# Mutating a minibinder against a DUF3489 domain protein

The target is a DUF3489 domain-containing protein from Sphingomonadales.

Target sequence: MTTRTTAKSAAKDTGKPKIATVIELLERKNGADIDEIGRATGWQKHTVRAALTGLRKKGHVIERTKVDGASRYSITKVAPGGSGK

Starting binder: SIIDRILNAKPPAQAISDSIDRAIREGRGVGKARRARRLFDGWVKGDLPDSVMEEVFDLLEAIN

This is the structural model for those sequences.
């Protein structure tokens, strides 16, 4: 019986990059911590942190806040006004 | 850019490692690639701070 699994998924055949999922999580008001991003992507924690560094190198503005030993990240989306680079 | 390809094509840590290995194999920026390997491996082990990855990305951009 069973199988309610079909509802889940059409989309992944498109090969949507997991970095797009990371950006969506960071654009939320509450942002995301490393564990949440890792669960959404299937990536290890260090892989998630490397991705955050890569996004910063591309010019995204990412705020980091430590809460009880967990870093929470969010994209401010404010144009990086001082970054010509 | 190489950063875009890293972020979109594979889990980023695997793509970084593969890019370093490719540069060494192709003889392209080998000194920088070997430095990136040392920094990346040390960072993965937890021996180096996250800021090191800024230098790893800079080295990869300079190679490519």
């Amino acid at each position: 019986m069973t199988t309610r699994t079909t509802a889940k998924s059409a989309a992944k055949d498109t090969g949507k990059p997991k970095i797009a999922t990371v950006i969506e999580l960071l654009e939320r008001k509450n942002g995301a911590d490393i564990d949440e991003i890792g669960r959404a992507t299937g990536w290890q924690k260090h892989t998630v942190r490397a991705a955050l560094t890569g996004l910063r190198k591309k010019g995204h503005v990412i705020e980091r806040t430590k809460v009880d030993g967990a870093s929470r990240y969010s994209i401010t989306k404010v144009a990086p006004g001082g970054s010509g680079k | 850019s190489i950063i875009d390809r890293i972020l979109n094509a594979k889990p980023p840590a695997q793509a970084i490692s593969d890019s370093i290995d490719r540069a060494i194999r192709e003889g392209r920026g080998v000194g920088k690639a070997r430095r990136a390997r040392r920094l990346f491996d040390g960072w993965v082990k937890g021996d180096l701070p996250d800021s090191v990855m800024e230098e790893v990305f800079d080295l990869l951009e300079a190679i490519n």

All structures and binding effects here are computed rather than measured, and they may be mistaken.

Variant 1. With the binder's proline 12 mutated to phenylalanine and methionine 53 to phenylalanine, predicted binding is far weaker than for the starting design. Pro12, in the second helix, originally rests against the target's Trp43 and Ala51, while Met53, in the fourth, lies against the target's Thr53. The variant cannot be placed reliably on the target, so we have no new contacts to read. Either ring could be too bulky for its site, but the pair doesn't tell us which.

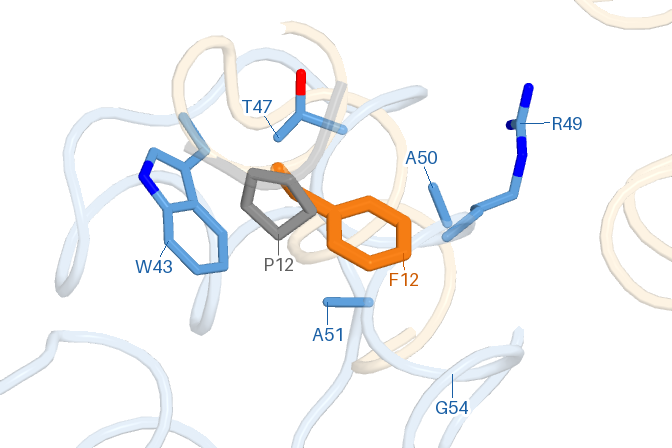
Proline 12 to phenylalanine, laid onto the earlier design's pose near target Trp43, Thr47 and Ala51, with the old side chain gray, the new one orange and target residues blue. Each close-up shows one of several predicted models, with close polar atoms joined by dashes; only those that persist from model to model count as bonds in the text.

Variant 2. The variant with aspartate 4 to methionine and leucine 7 to alanine is predicted to bind the target far worse. In the starting binder's first helix, Asp4 forms a salt bridge with the target's Lys58, and Leu7 nestles among its Ile19, Ala51, Gly54, Leu55 and Lys58. Again no trustworthy pose emerges. Methionine has no charge and alanine has little reach, so I suspect the cost comes from losing an ion pair, a hydrophobic anchor or both.

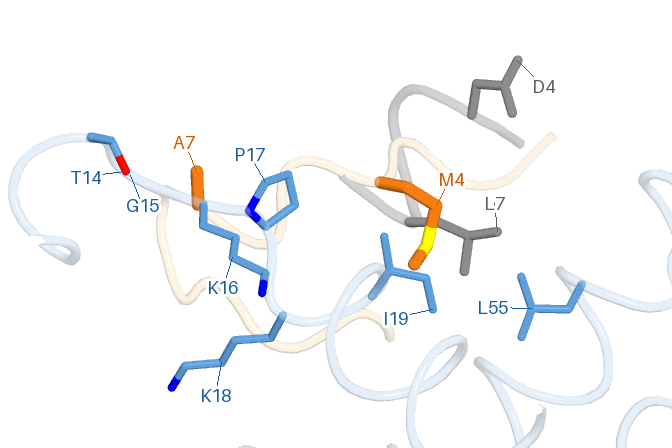
Aspartate 4 to methionine and leucine 7 to alanine, laid onto the earlier design's pose, with target Lys18, Ile19 and Leu55.

Variant 3. Were the binder to take on glutamate 54 to isoleucine, the expected result would be essentially no change in binding. Both side chains only graze the target's Thr53 and Lys57 from the fourth helix, which suggests a position too peripheral for its chemistry to matter much. Elsewhere, the binder's Trp43 picks up the target's Arg49 and its Glu61 pairs with the target's Lys57, without net benefit. We keep the starting design.

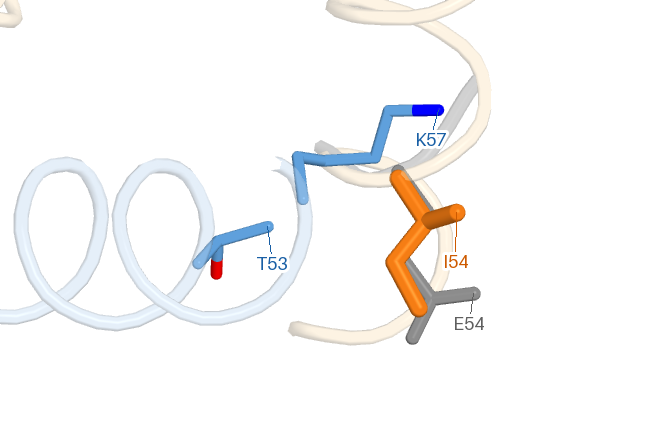
Glutamate 54 to isoleucine, with target Thr53 and Lys57.

Variant 4. If you mutate leucine 7 to tyrosine and proline 11 to methionine, predicted binding goes down. Tyr7 lies against the target's Gly54 and hydrogen-bonds to its backbone, but gives up leucine's contacts with Ile19, Ala51, Leu55 and Lys58. In the following loop, Met11 fails to hold the target's Trp43 as proline did. The binder's Ile3 and Asp4 also lose some packing, though its Trp43 gains the target's Arg49. The new hydrogen bond looks like poor compensation for the nonpolar contact lost at both mutated sites.

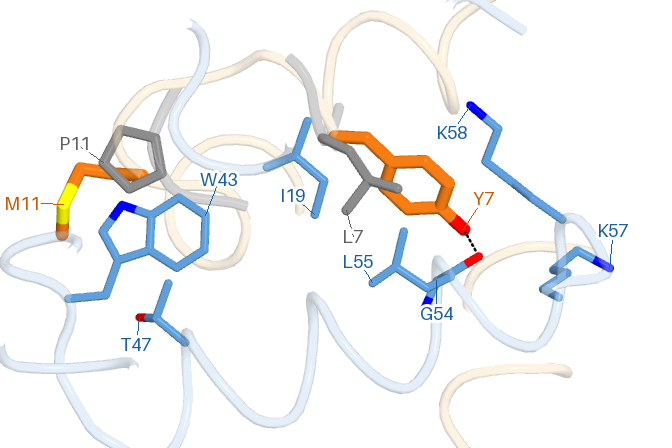
Leucine 7 to tyrosine and proline 11 to methionine, with target Ile19, Trp43, Gly54 and Leu55.

Variant 5. With isoleucine 3 to leucine and valine 44 to glutamine in place, modelled binding is about the same as for the best design so far, still the starting one. Leu3 keeps the target's Lys57 and Lys58 but lets go of Gly54. In the third helix, Gln44 settles against the target's His46, which valine only brushed. The binder's Asp4 and Pro11 lose packing against target Lys58 and Trp43, respectively. These small shifts may simply cancel, and neither mutation is kept.

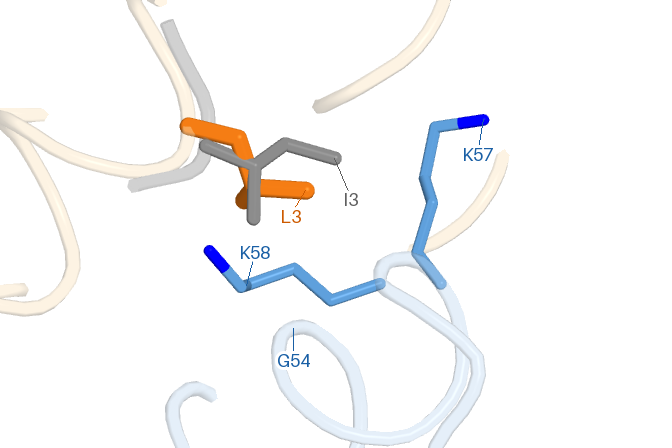
Isoleucine 3 to leucine, with target Gly54, Lys57 and Lys58.

Variant 6. The variant with lysine 10 to aspartate and phenylalanine 57 to tyrosine is predicted to bind far better. The binder's Lys10, in the loop, had no lasting partner. Asp10 lies against the target's Lys18, forms a salt bridge with it and hydrogen-bonds to the target's Trp43, so reversing the charge seems to suit this basic neighborhood. Tyr57, in the fourth helix, retains the ring's contacts with target Thr53, Gly54 and Lys57, and its hydroxyl can now hydrogen-bond to the backbone of Ala50. The binder's Trp43 also gains the target's Arg49. We can't divide the credit between the mutations, and both go forward in the new best design so far.

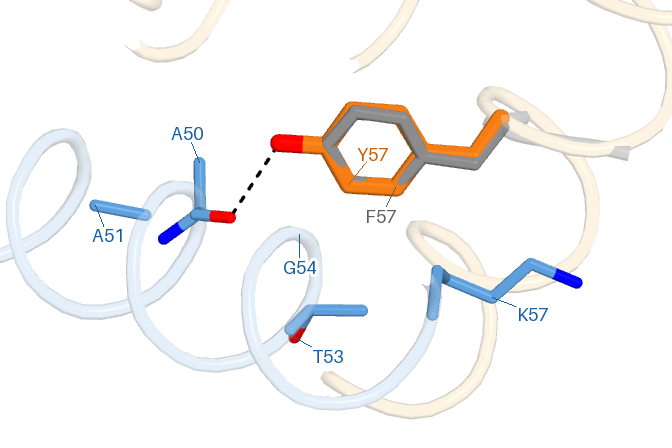
Phenylalanine 57 to tyrosine, with target Ala50, Thr53, Gly54 and Lys57.

Variant 7. Were this binder to take on leucine 7 to phenylalanine and methionine 53 to threonine, the predicted result would be a large loss of binding. Phe7 still touches the target's Ile19, Ala51 and Gly54, but no longer Leu55 or Lys58. The new threonine stays against the target's Thr53 and adds a hydrogen bond to it. As with tyrosine at position 7, the binder's Ile3 loses target Gly54 and Asp4 loses its packing against Lys58. That repetition suggests a ring seats the first helix less well, although shortening Met53 could also contribute.

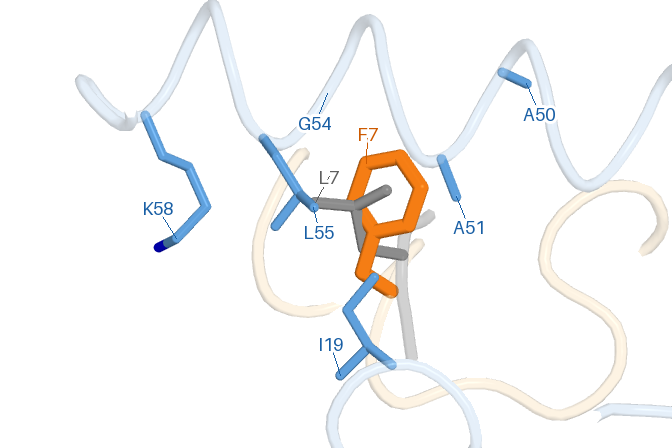
Leucine 7 to phenylalanine, with target Ile19, Ala51, Gly54, Leu55 and Lys58.

Variant 8. If you mutate aspartate 58 to glutamate, predicted binding stays about where it was. Either acid reaches from the binder's fourth helix to form a salt bridge with the target's Lys57. Lysine is long and flexible, and presumably accommodates the extra methylene. Asp58 stays.

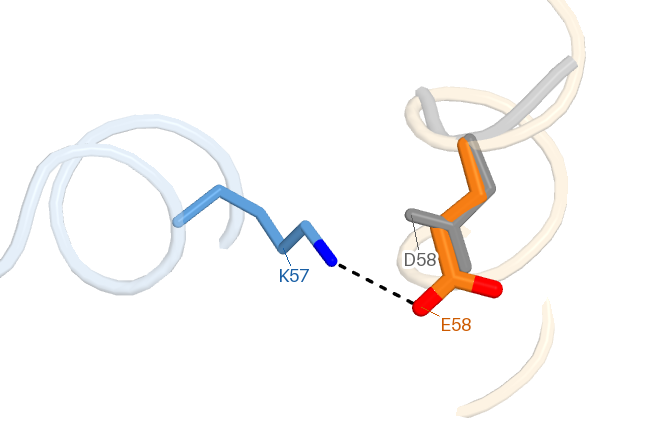
Aspartate 58 to glutamate, with target Lys57.

Variant 9. With proline 12 to methionine in place, predicted binding is far weaker than for the best design so far. In that design Pro12 sits against the target's Trp43 and Thr47, whereas the mutant yields no convincing complex. This time the mutation stands alone, so position 12 itself is sensitive. Proline's compact ring fits well against aromatic surfaces and restrains the backbone near the start of a helix, and methionine may fall short in either role.

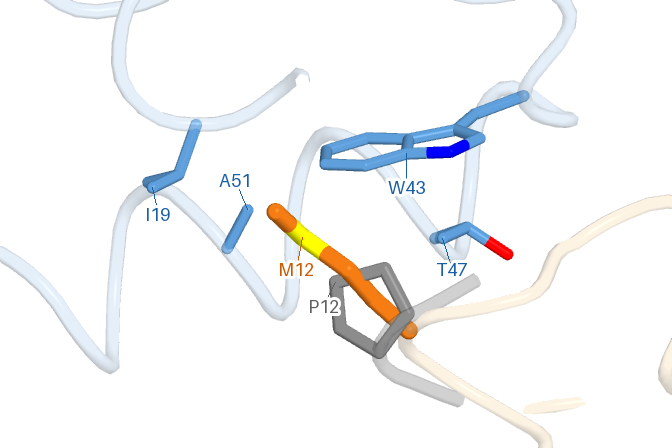
Proline 12 to methionine, laid onto the earlier design's pose, with target Trp43, Thr47 and Ala51.

Variant 10. The alanine 13 to phenylalanine variant is expected to bind the target worse. Ala13, in the second helix, fits against the target's Thr47, which the much larger ring only skims. The binder's Trp43 and Val44 lose their contacts with target Arg49 and His46, respectively, while Asp50 gains packing against Arg49. I infer that the ring finds little room here and disturbs the neighboring third helix.

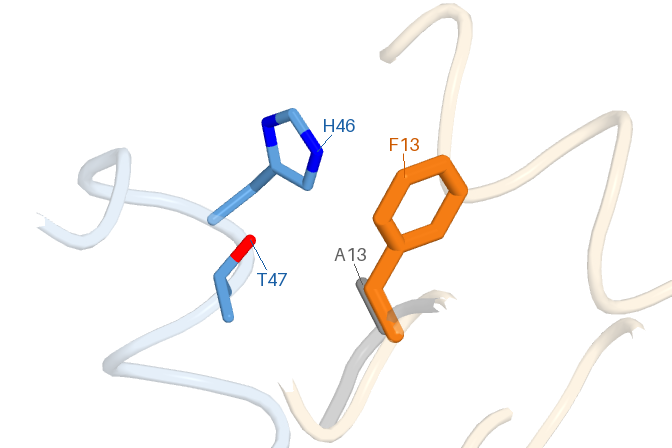
Alanine 13 to phenylalanine, with target His46 and Thr47.

Variant 11. Were the binder to take on aspartate 4 to glutamate, we would expect no real change in binding. Glu4 lies along the target's Lys58 and forms a salt bridge with it, just as Asp4 does. The length of the acid seems unimportant here too, and Asp4 is retained.

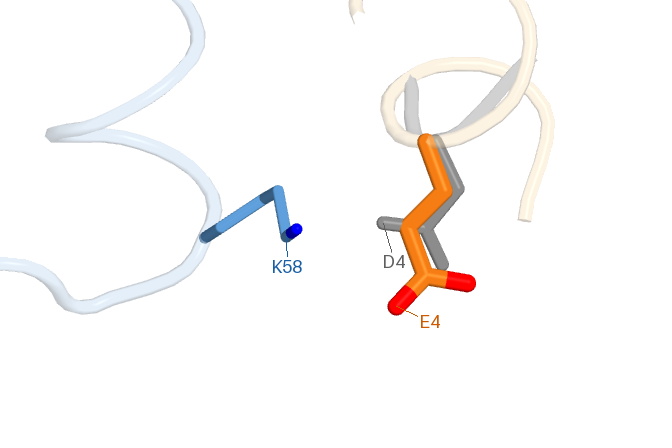
Aspartate 4 to glutamate, with target Lys58.

Variant 12. If you mutate the binder's tryptophan 43 to phenylalanine, predicted binding goes up. From the third helix, the smaller ring touches the same target residues, His46, Arg49 and Ala50. What changes is nearby, where the binder's Asp50 now lies against the target's Arg49 and its Met53 reaches the target's Ala50. Trimming the ring may let the fourth helix settle more snugly while preserving the aromatic contact. Phe43 joins Asp10 and Tyr57 in the best design so far.

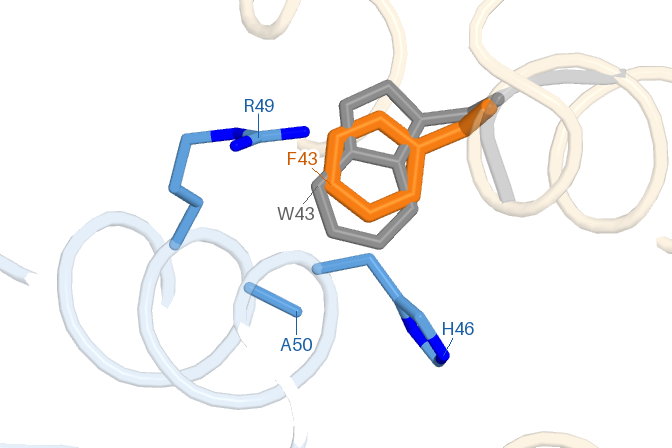
Tryptophan 43 to phenylalanine, with the old binder laid onto the new pose beside target His46, Arg49 and Ala50.

Variant 13. With serine 17 to leucine in place, computed binding is about the same as for the best design so far. Neither residue makes a persistent contact with the target from this part of the binder's second helix, so the added hydrophobic surface apparently has nothing to work on. Ser17 stays.

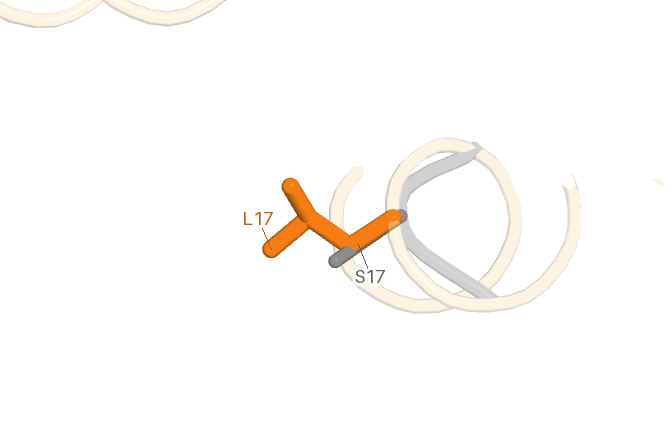
Serine 17 to leucine, with no target residue close enough to be drawn.

Variant 14. The proline 12 to phenylalanine variant, now without an accompanying mutation, is predicted to bind far worse. Phe12 keeps the target's Trp43 and Thr47 and even adds Ala50 and Ala51. Its neighbors pay, however: the binder's Asp10 loses its hydrogen bond to the target's Trp43, Pro11 loses contact with that same ring, and Leu7 comes away from the target's Leu55. Taken with the methionine result, this suggests that proline's size and rigidity let the surrounding residues fit, which matters more than extra contact at position 12.

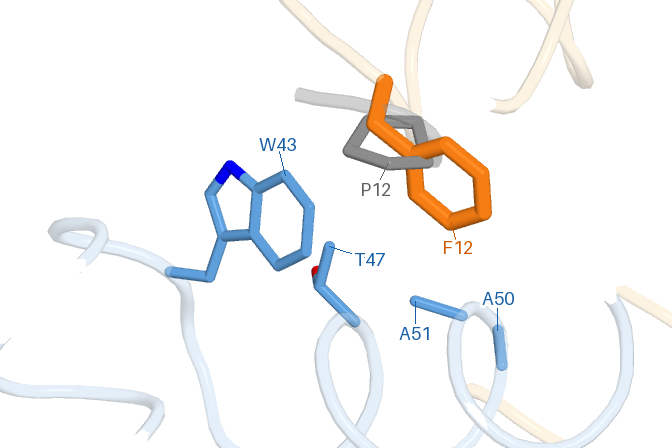
Proline 12 to phenylalanine, with target Trp43, Thr47, Ala50 and Ala51.

Variant 15. Were the binder to take on proline 11 to tyrosine and aspartate 58 to histidine, the predicted result would be little change in binding. Pro11 rested on the target's Trp43, whereas Tyr11 only brushes it and Lys18. His58 drops the salt bridge to the target's Lys57 and finds no replacement. The binder's Asp10 also parts from target Lys18 and swaps its side-chain hydrogen bond to target Trp43 for one from its backbone. The contacts don't explain why so much loss costs so little, and they caution against calling either salt bridge essential. Neither mutation is kept.

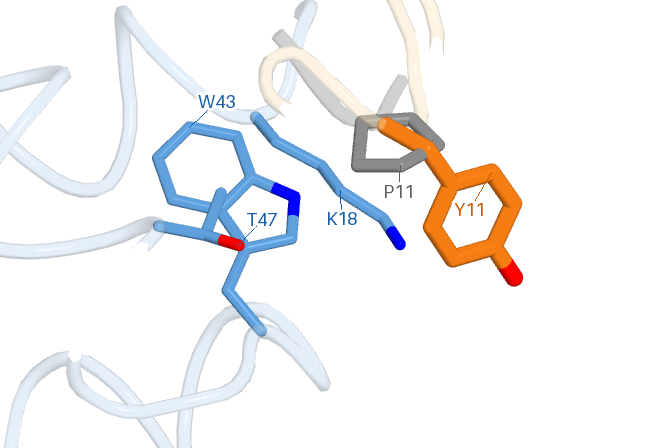
Proline 11 to tyrosine, with target Lys18, Trp43 and Thr47.

Variant 16. If you mutate asparagine 8 to arginine and glycine 42 to aspartate, modelled binding holds roughly steady. In the first helix, Asn8 grazes the target's Pro17 and Ile19, and Arg8 only Pro17. Position 42, in the third helix, stays off the target with either residue. Elsewhere, the binder's Leu48 backbone hydrogen-bonds to target Arg49 and Asp50 pairs with Arg56, while Phe43 and Asp50 lose packing against target Ala50 and Arg49, respectively. It looks like an even trade, and we keep neither mutation.

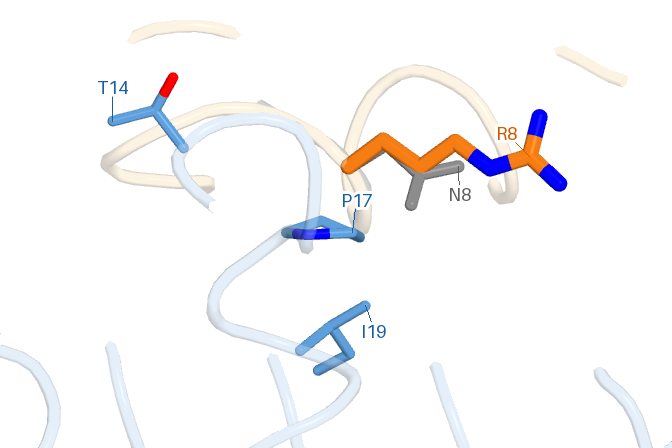
Asparagine 8 to arginine, with target Thr14, Pro17 and Ile19.

Variant 17. With aspartate 10 to tyrosine and valine 44 to serine in place, predicted binding is far weaker than for the best design so far. Tyr10 still leans on the target's Lys18, but has neither the salt bridge nor the hydrogen bond to the target's Trp43. Ser44 touches the target's His46, as valine does in the best design so far. The visible losses point to position 10, though variant 15 tolerated losing that salt bridge while retaining a hydrogen bond to Trp43. Losing both may be what hurts, or tyrosine's bulk, or the smaller, polar serine.

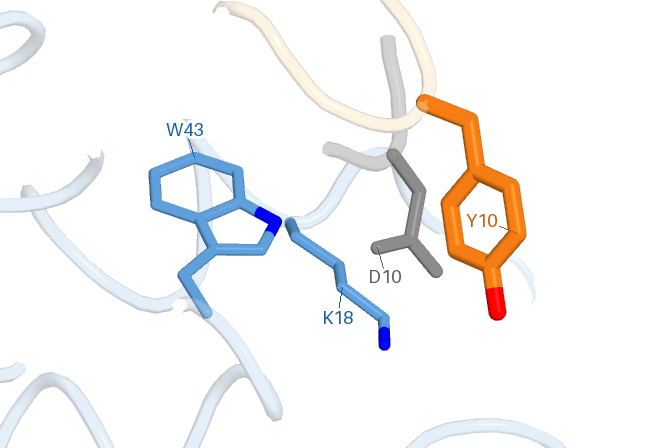
Aspartate 10 to tyrosine, with target Lys18 and Trp43.

Variant 18. The variant carrying only asparagine 8 to arginine is predicted to bind the target about as well as the best design so far. Like asparagine, arginine makes only glancing contact with the target's Pro17 and Ile19. Neither of those offers its charge a partner, which fits an indifferent position at the rim. Asn8 stays.

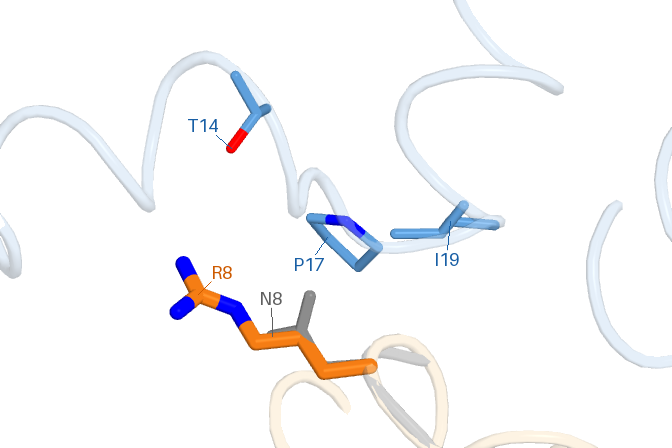
Asparagine 8 to arginine, with target Thr14, Pro17 and Ile19.

The best design overall is variant 12, carrying lysine 10 to aspartate, tryptophan 43 to phenylalanine and phenylalanine 57 to tyrosine. It is predicted to bind far better than the starting design, and its interface is modelled with confidence.

Final binder: SIIDRILNADPPAQAISDSIDRAIREGRGVGKARRARRLFDGFVKGDLPDSVMEEVYDLLEAIN

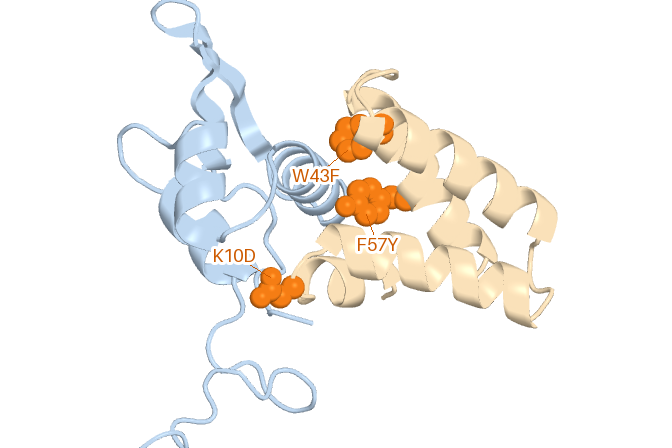
The whole final complex, with the target pale blue, the binder pale orange and the side chains that differ from the start as orange spheres.

For this target, the predictions favor close nonpolar packing along the helical surface from His46 to Lys58. The binder's Leu7 fills the patch around target Ile19, Ala51 and Leu55, flanked by Ile3. Every replacement of Leu7 accompanied weaker predicted binding, though always alongside another mutation, and the same holds for Met53. Against the target's Trp43 and Thr47, they favor Pro12 and a small residue such as Ala13, with Pro11 apparently more negotiable. Binder position 43 does better with phenylalanine than tryptophan against target His46, Arg49 and Ala50, and Tyr57 supplies both a ring over target Gly54 and a hydrogen bond to the Ala50 backbone.

Around that core, the favored design sets acids against the target's basic residues: Asp4 with Lys58, Asp10 with Lys18, Asp50 with Arg49 and Asp58 with Lys57. Glutamate serves as well at positions 4 and 58, and the latter salt bridge may be dispensable. Asp10, which also hydrogen-bonds to the target's Trp43, is best kept together with Tyr57, since their predicted gain came jointly. The predictions argue against bulky side chains at binder positions 12 and 13, and more tentatively against rings at 7 and 10, while the mutations tried at 8, 17, 42 and 54 offer no advantage.